Substitutions in a minibinder against an ArsR family regulator

A mostly helical protein surface that mixes hydrocarbon side chains with charged ones poses a chemical problem: a binder must cover the nonpolar patches without stranding any charge away from water. Here that surface belonged to an ArsR family transcriptional regulator from Pseudomonadota, and the partner was a 79-residue minibinder. All structures and binding changes were computed, and none was confirmed by measurement.

Target sequence: MNHDFEEMKKQVTEASGILKAIANETRLLILCSIIEDDFTVNQLAEITGTAQSAVSQHLKVLSEQNIVSSKRMGKKIIYKIADPRVKALLVLMHALFCK

Starting binder sequence: SSKEEEESSFLLMIVIAIAYMMIESGEAEKLTIKELRELIKIFEELEEELEKQENPNEIALSKIRYIIRKLKELLKEKQ

Here is the predicted structure of the unmutated complex.
Amino acid sequence: MNHDFEEMKKQVTEASGILKAIANETRLLILCSIIEDDFTVNQLAEITGTAQSAVSQHLKVLSEQNIVSSKRMGKKIIYKIADPRVKALLVLMHALFCK
Amino acid sequence: SSKEEEESSFLLMIVIAIAYMMIESGEAEKLTIKELRELIKIFEELEEELEKQENPNEIALSKIRYIIRKLKELLKEKQ
């Protein structure tokens, strides 16, 4: 009863946080870009047409929700999608809207 | 049986709903071979993660298995 309701609120809050982090045009462009290839912050700034500091801030938002993770490759930091549910969602959305 | 199971259930159900609707509406027929292979891999990963849970959501498992089967059928038709 109260326990089940509290569990549902918790699930909705967590999902809402993930969906809010995704629901931004620049963050969606970042996510779609890093599905296919490894990119630096500088490269993502070029792709999205935004400042590097803004891209870093967007990546921080995504990281806080465990949507992306970083990996050091030499002197570079590369970001990858860490959540398979988000990966599925993006592939499905791309199929629906980008054909 | 914790936060991860609860979170997976809600967001996972949204993902399942979208994939299911694409299959039922015929929109999934527009998926490329590359997209089909990628989605099959991802949904198989989601199935495995759910099966490892102490008390997995059987409704979600049933729907994921259905989605995987339909995507594999579509992939076979395109090859």
């Amino acid at each position: 009863m109260n326990h089940d309701f509290e569990e549902m609120k918790k699930q909705v809050t967590e999902a809402s946080g993930i969906l809010k982090a995704i629901a931004n045009e620049t963050r969606l462009l970042i996510l779609c870009s890093i599905i296919e290839d490894d990119f630096t912050v500088n490269q993502l700034a070029e792709i999205t047409g935004t400042a590097q500091s803004a891209v870093s801030q967007h990546l921080k938002v995504l990281s806080e929700q465990n949507i992306v993770s970083s990996k050091r490759m030499g002197k570079k930091i590369i970001y990858k999608i860490a959540d398979p549910r988000v990966k599925a969602l993006l592939v499905l959305m791309h199929a629906l809207f980008c054909k | 049986s914790s936060k991860e199971e609860e979170e997976s259930s809600f967001l996972l159900m949204i993902v399942i709903a979208i994939a299911y609707m694409m299959i039922e509406s015929g929109e999934a027929e527009k998926l490329t071979i590359k997209e089909l292979r990628e989605l099959i891999k991802i949904f198989e990963e989601l199935e495995e993660e759910l099966e490892k849970q102490e008390n997995p959501n059987e409704i979600a498992l049933s729907k994921i298995r259905y989605i995987i089967r339909k995507l594999k059928e579509l992939l076979k038709e395109k090859q």

In the starting model, the binder's second helix laid F10, L11, V15, I18, A19 and M22 against the target. Its third helix added L39, I42, E45 and L46, along with a salt bridge from E35 to target K99. Each step was compared with the parent sequence, meaning the best design up to that point.

The first step was I42M, and one would expect this variant to bind more weakly than the parent sequence. In the binder's third helix, I42 had rested against target P84, K87 and A88. The variant could not be placed with confidence, so its contacts were unknown, but flexible methionine may have filled that space less well than branched isoleucine.

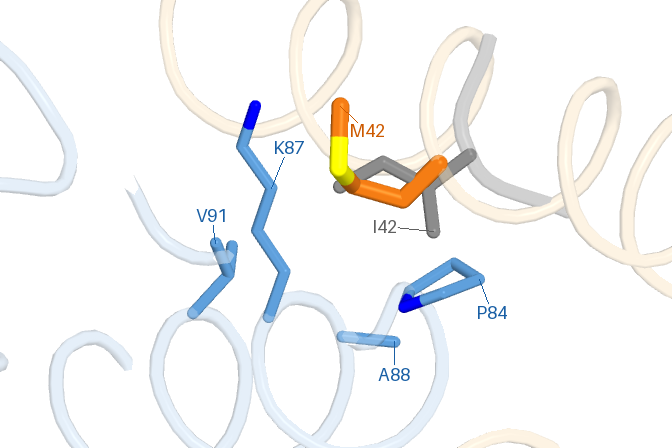
I42M beside target P84, K87, A88 and V91, with the old side chain gray, the new one orange and target residues blue. Here and below, any dashes link polar atoms that lie close in one sampled model; the text follows the consensus of the predictions, so the two can differ.

What L11D produced was much weaker predicted binding. Binder L11 had lain against target I18 and R85, and no reliable arrangement emerged with aspartate. Although an acid could in principle pair with the arginine, the loss of a sizeable nonpolar side chain beside I18 probably mattered more.

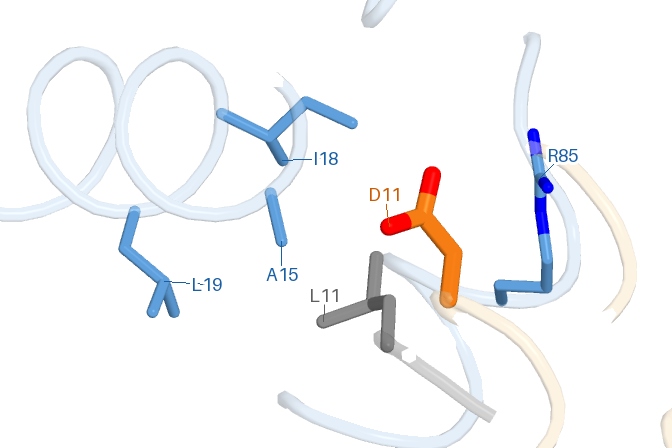
L11D with target A15, I18, L19 and R85.

Next came E7Y/S8H, which roughly matched the parent sequence in predicted binding. In the binder's first helix, E7 had only grazed target Q11, whereas Y7 hydrogen-bonded to target D4 and leaned on target D4 and E7. Binder H8 brushed Q11, where serine had made no lasting contact. These exposed additions seemed to be worth little, and the pair was not kept.

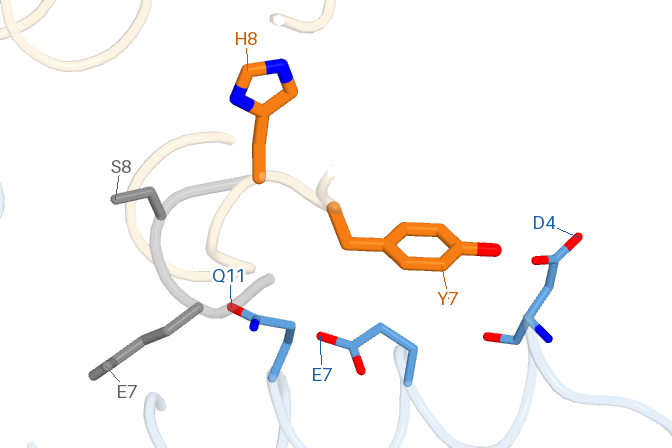
E7Y/S8H near target D4, E7 and Q11, with the old binder laid onto the new pose.

L11W/E38F, compared with the parent sequence, gave far looser binding in the calculation. Binder L11 again gave up its place on target I18 and R85, while E38 had scarcely reached target V91. Tryptophan may have been too bulky, but with two substitutions and no dependable model, the cause stayed open.

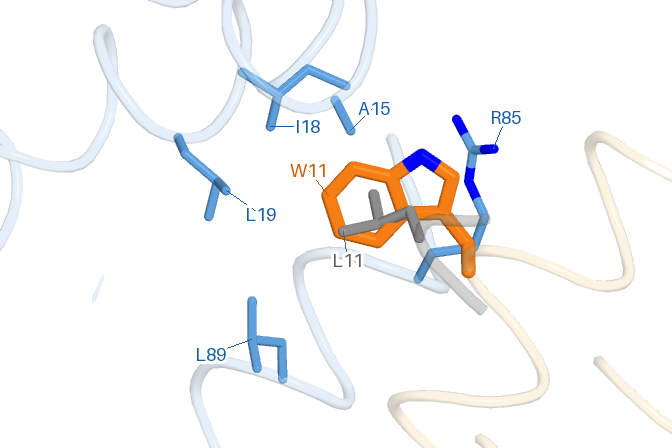
L11W with target A15, I18, L19, R85 and L89.

The predicted binding call for E6Q/F10H/L31E was a loss. Binder F10 had covered target V12 and A15, while E6 lightly touched target E7 and Q11, and L31 skimmed target A95 and K99. The variant's placement was uncertain. Making two nonpolar positions more polar was a plausible cost, though neither substitution was tested alone.

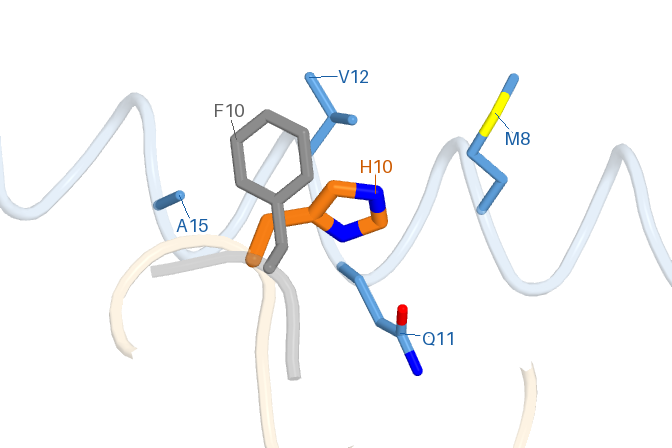
F10H with target M8, Q11, V12 and A15.

V15Y/E35Q was predicted to make the binder bind much worse. Binder V15 had sat against target L89, and E35 had paired with target K99. No trustworthy complex resulted. Tyrosine could have crowded the helix contact, and neutral glutamine cannot form a salt bridge, so either might have contributed. The starting design remained the parent sequence.

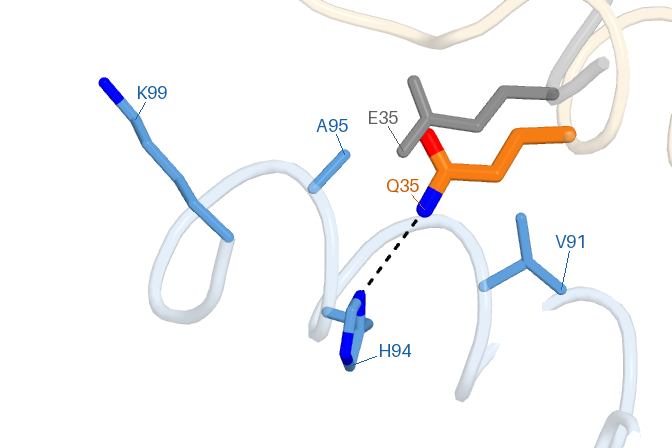
E35Q with target V91, H94, A95 and K99.

One would expect the next variant, S9D/F10Y, to bind more tightly, and it became the parent sequence. In the loop before the binder's second helix, S9 had just reached target Q11, whereas D9 formed a salt bridge with target R85. Y10 merely skimmed target Q11 and A15, giving up the packing of phenylalanine, and binder V15 gained target A88. The charge pair was the likelier source of the gain, although it was not isolated.

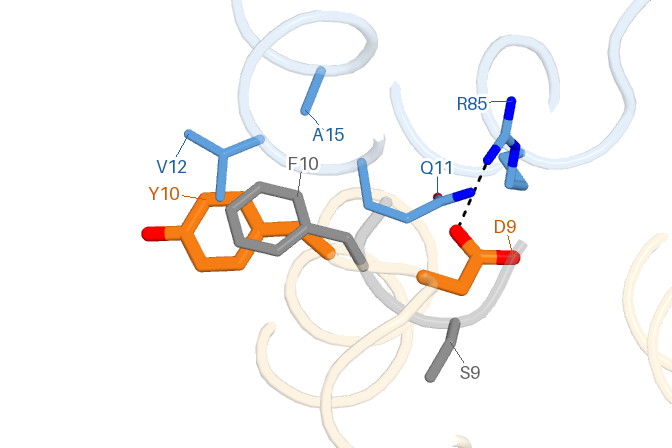
S9D/F10Y with target Q11, V12, A15 and R85.

What E4K produced was essentially unaltered predicted binding, and it was set aside. Binder E4 had lain against the like-charged target D4, while lysine made no persistent contact. Relieving the repulsion may have been offset by losing the contact, or both may have mattered little at this exposed end.

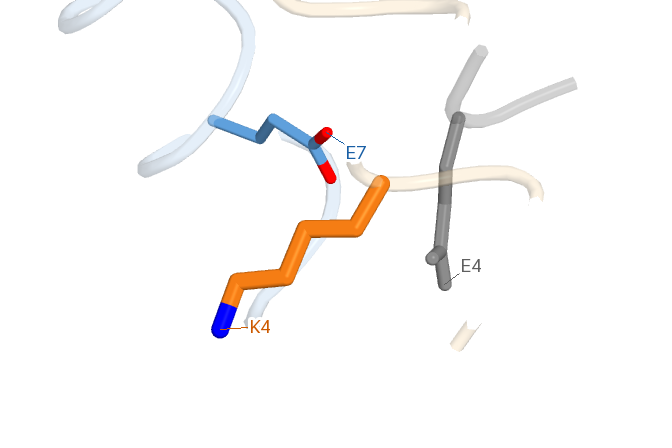
E4K near target E7, with the old binder laid onto the new pose.

Y10P outperformed the parent sequence in the prediction and replaced it. Where tyrosine had made only glancing contact, proline settled against target Q11, V12 and A15. Proline disrupts the middle of a helix but often suits its first turn, as here in the binder's second helix. Its compact ring probably fitted closely while also stiffening the backbone.

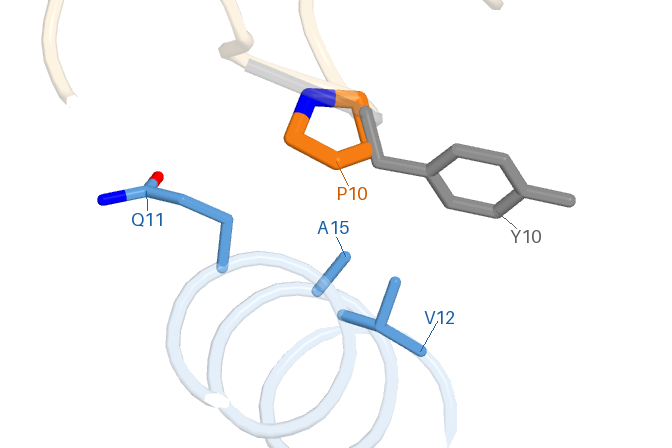
Y10P with target Q11, V12 and A15.

K30R gave computed binding about equivalent to that of the parent sequence and was not adopted at this step. Both versions of this binder loop residue made a backbone hydrogen bond with target K99, an interaction that exchanging one long basic side chain for another need not disturb.

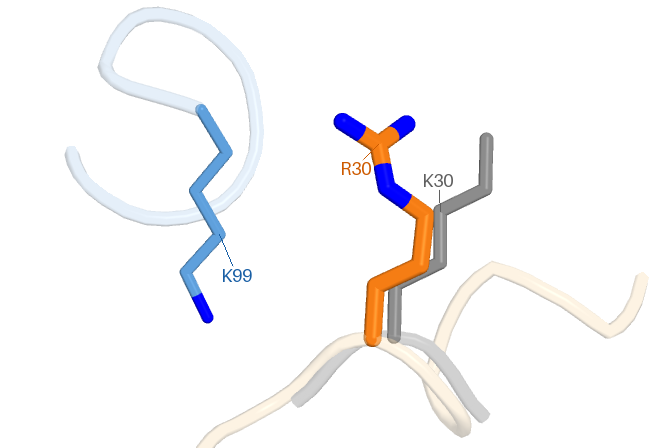
K30R with target K99.

For D9T/E45R, the predicted call was a large loss. Binder T9 still hydrogen-bonded to target R85, but the salt bridge and packing of aspartate were gone. R45 touched target P84 as glutamate had, while bringing positive charge toward a basic stretch. Binder V15, L46 and E49 lost contacts, although K34 and E35 gained some. Poorer charge matching around R85 was a reasonable reading, with the blame undivided.

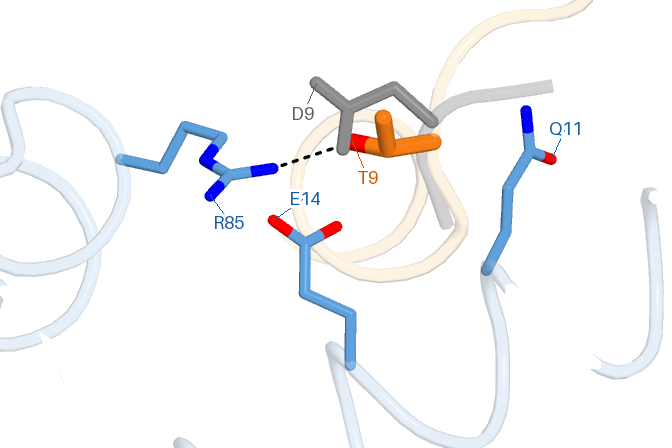
D9T with target Q11, E14 and R85.

L11R/E49F was modelled as making the binder bind worse. Binder R11 kept target I18 and R85, hydrogen-bonded to the backbone of target Q65 and paired with target D83, but its charge lay close to that of R85. F49, in the third helix, extended its contact from target P84 to R85. The binder shifted, gaining contacts through I14 and M22 but losing some through V15, K30 and I42. The new interactions apparently did not repay the repulsion and displacement.

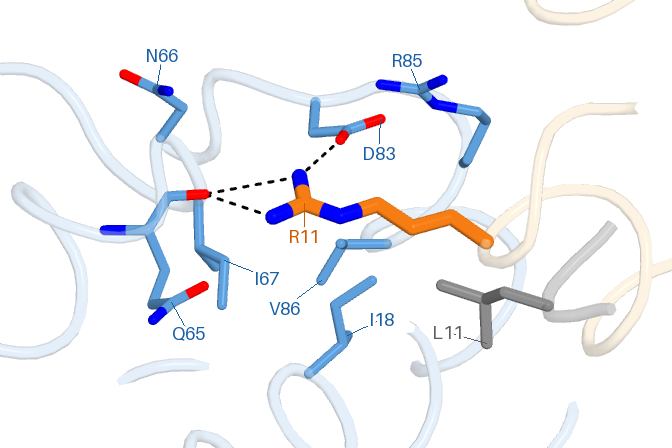
L11R with target I18, Q65, D83 and R85.

One would expect S2N/K30R/E38M to bind more tightly, and all three substitutions were carried forward. Binder position 2 stayed clear of the target, and R30 kept the backbone bond to target K99. M38 lay against target E36 and V91, where glutamate had hardly touched V91. Since K30R alone had been neutral, the likeliest explanation was that methionine supplied nonpolar surface and removed an acid near target E36.

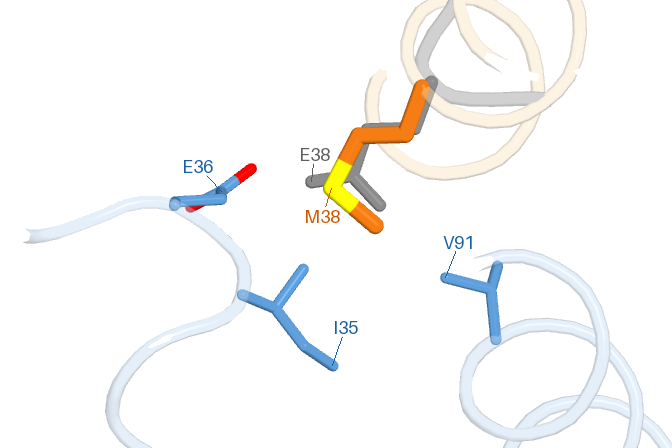
E38M with target I35, E36 and V91.

What P10Q/R30Y/I42F produced was far weaker predicted binding. Binder Q10 touched target Q11 and V12 but lacked the rigidity of proline. Y30 leaned on target K99 without the backbone bond, and F42 kept target P84 and A88 while trading K87 for R85. Binder V15 and M38 lost contacts, as M22, E27 and L31 gained others. Any of the three substitutions could have been costly.

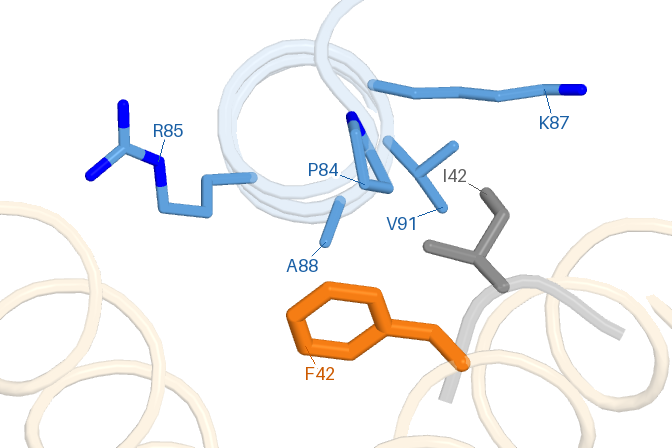
I42F with target P84, R85, K87, A88 and V91.

L46F/E58Q surpassed the parent sequence in predicted binding and took its place. Binder F46 retained target P84 and R85 and also reached A88, while position 58, in the fourth helix, stayed off the interface. Binder L12, V15 and M38 lost contacts. M22, E27 and L31 gained the same ones as in the previous step, so those alone did not explain the outcome. Broader coverage by the aromatic ring was the more plausible cause.

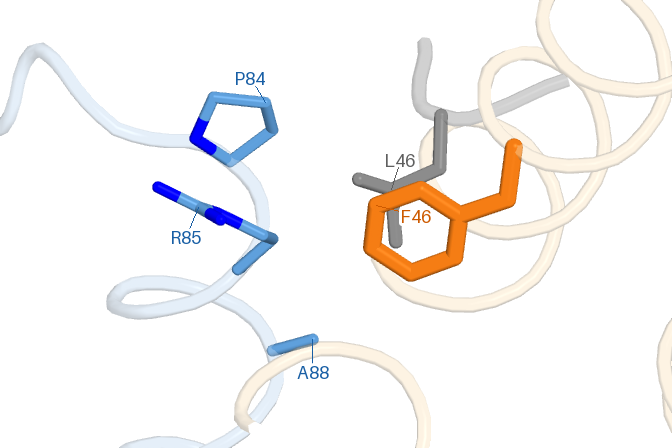
L46F with target P84, R85 and A88.

A17G/Y20M gave roughly equivalent computed binding and was left behind. Both positions belonged to the binder's second helix, but neither engaged the target before or after, which probably explained the indifference.

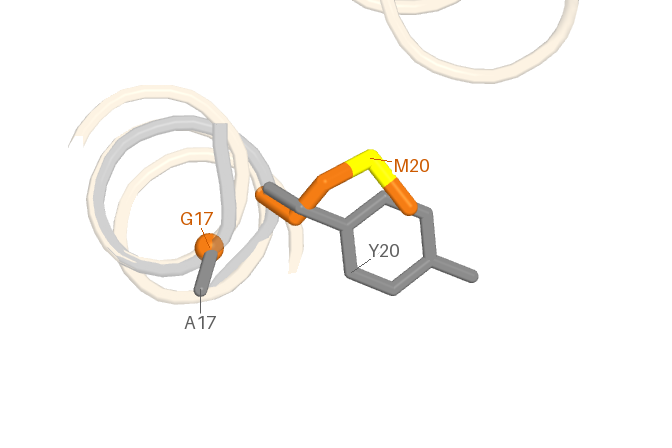
A17G/Y20M, with no target residue close enough to be drawn.

The predicted call for S8N/E45Q/Q53E was no appreciable change, so the parent sequence stood. Binder position 8 exchanged packing on target M8 for a light touch on Q11. Position 45 grazed target P84 with either side chain, and loop position 53 made no steady contact. The acid at position 45 thus appeared dispensable in this background.

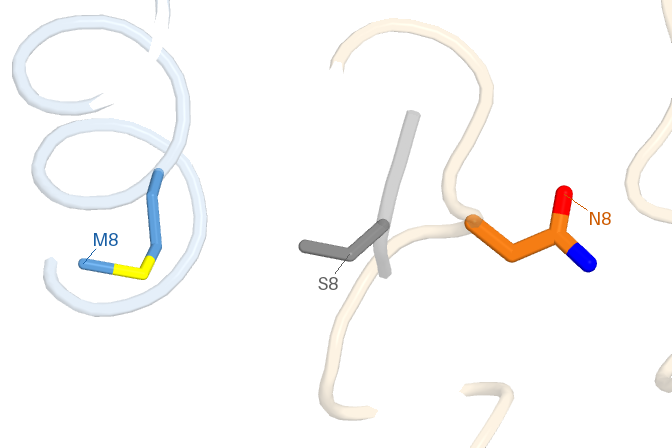
S8N with target M8.

S25T/E27K was predicted to make the binder bind better, and it was kept. Binder position 25 remained off the target, and loop residue K27 touched target L96 less than glutamate had. Nearby, binder M21 gained target L96 and M22 gained A95. The substituted residues' own contacts did not explain the improvement, though they may have helped the end of the second helix settle.

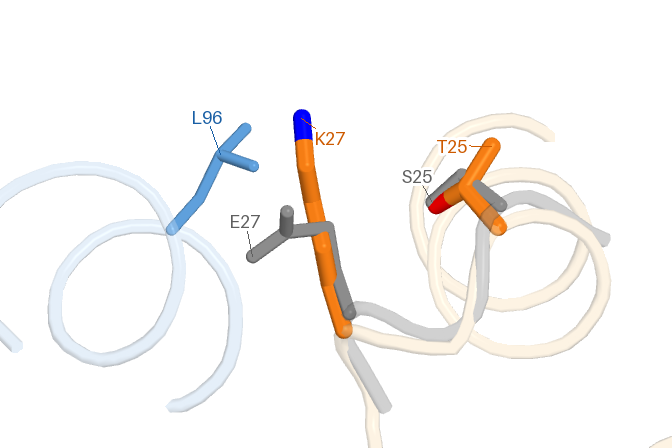
S25T/E27K with target L96.

That variant was the best overall and was predicted to bind far better than the start, with a confidently modelled interface. It carried S2N/S9D/F10P/S25T/E27K/K30R/E38M/L46F/E58Q.

Final binder sequence: SNKEEEESDPLLMIVIAIAYMMIETGKAERLTIKELRMLIKIFEEFEEELEKQENPNQIALSKIRYIIRKLKELLKEKQ

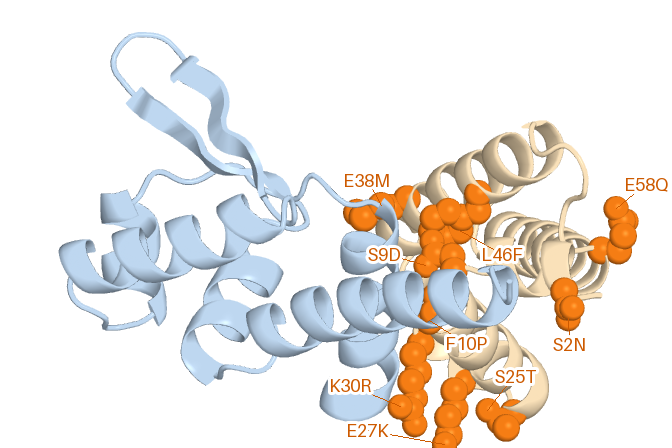
The final complex, with the target pale blue, the binder pale orange and side chains that differ from the start as orange spheres.

Taken together, the predictions favored a well-fitted nonpolar core with matched charges at its edges. On the binder's second helix, that meant proline at position 10 against target Q11 and V12, leucine at 11 against target I18 and R85, and V15, I18, A19, M21 and M22 along target L89, L92, A95 and L96. On the third helix, it meant methionine at 38 beside target I35 and E36, L39 against target A88, V91 and L92, and isoleucine at 42 with phenylalanine at 46 over target P84 to A88. At the edges, the favored design paired binder D9 with target R85, K34 with target E36 and E35 with target K99, and kept the backbone bond from position 30 to target K99.

The predictions disfavored methionine at binder position 42 and aspartate at 11. Less certainly, because the evidence came from combined substitutions, they argued against aromatic bulk at 11, 15 or 42, positive charge near target R85, and removing the acids at 9 or 35. Extra contacts from the binder's first helix brought no predicted benefit.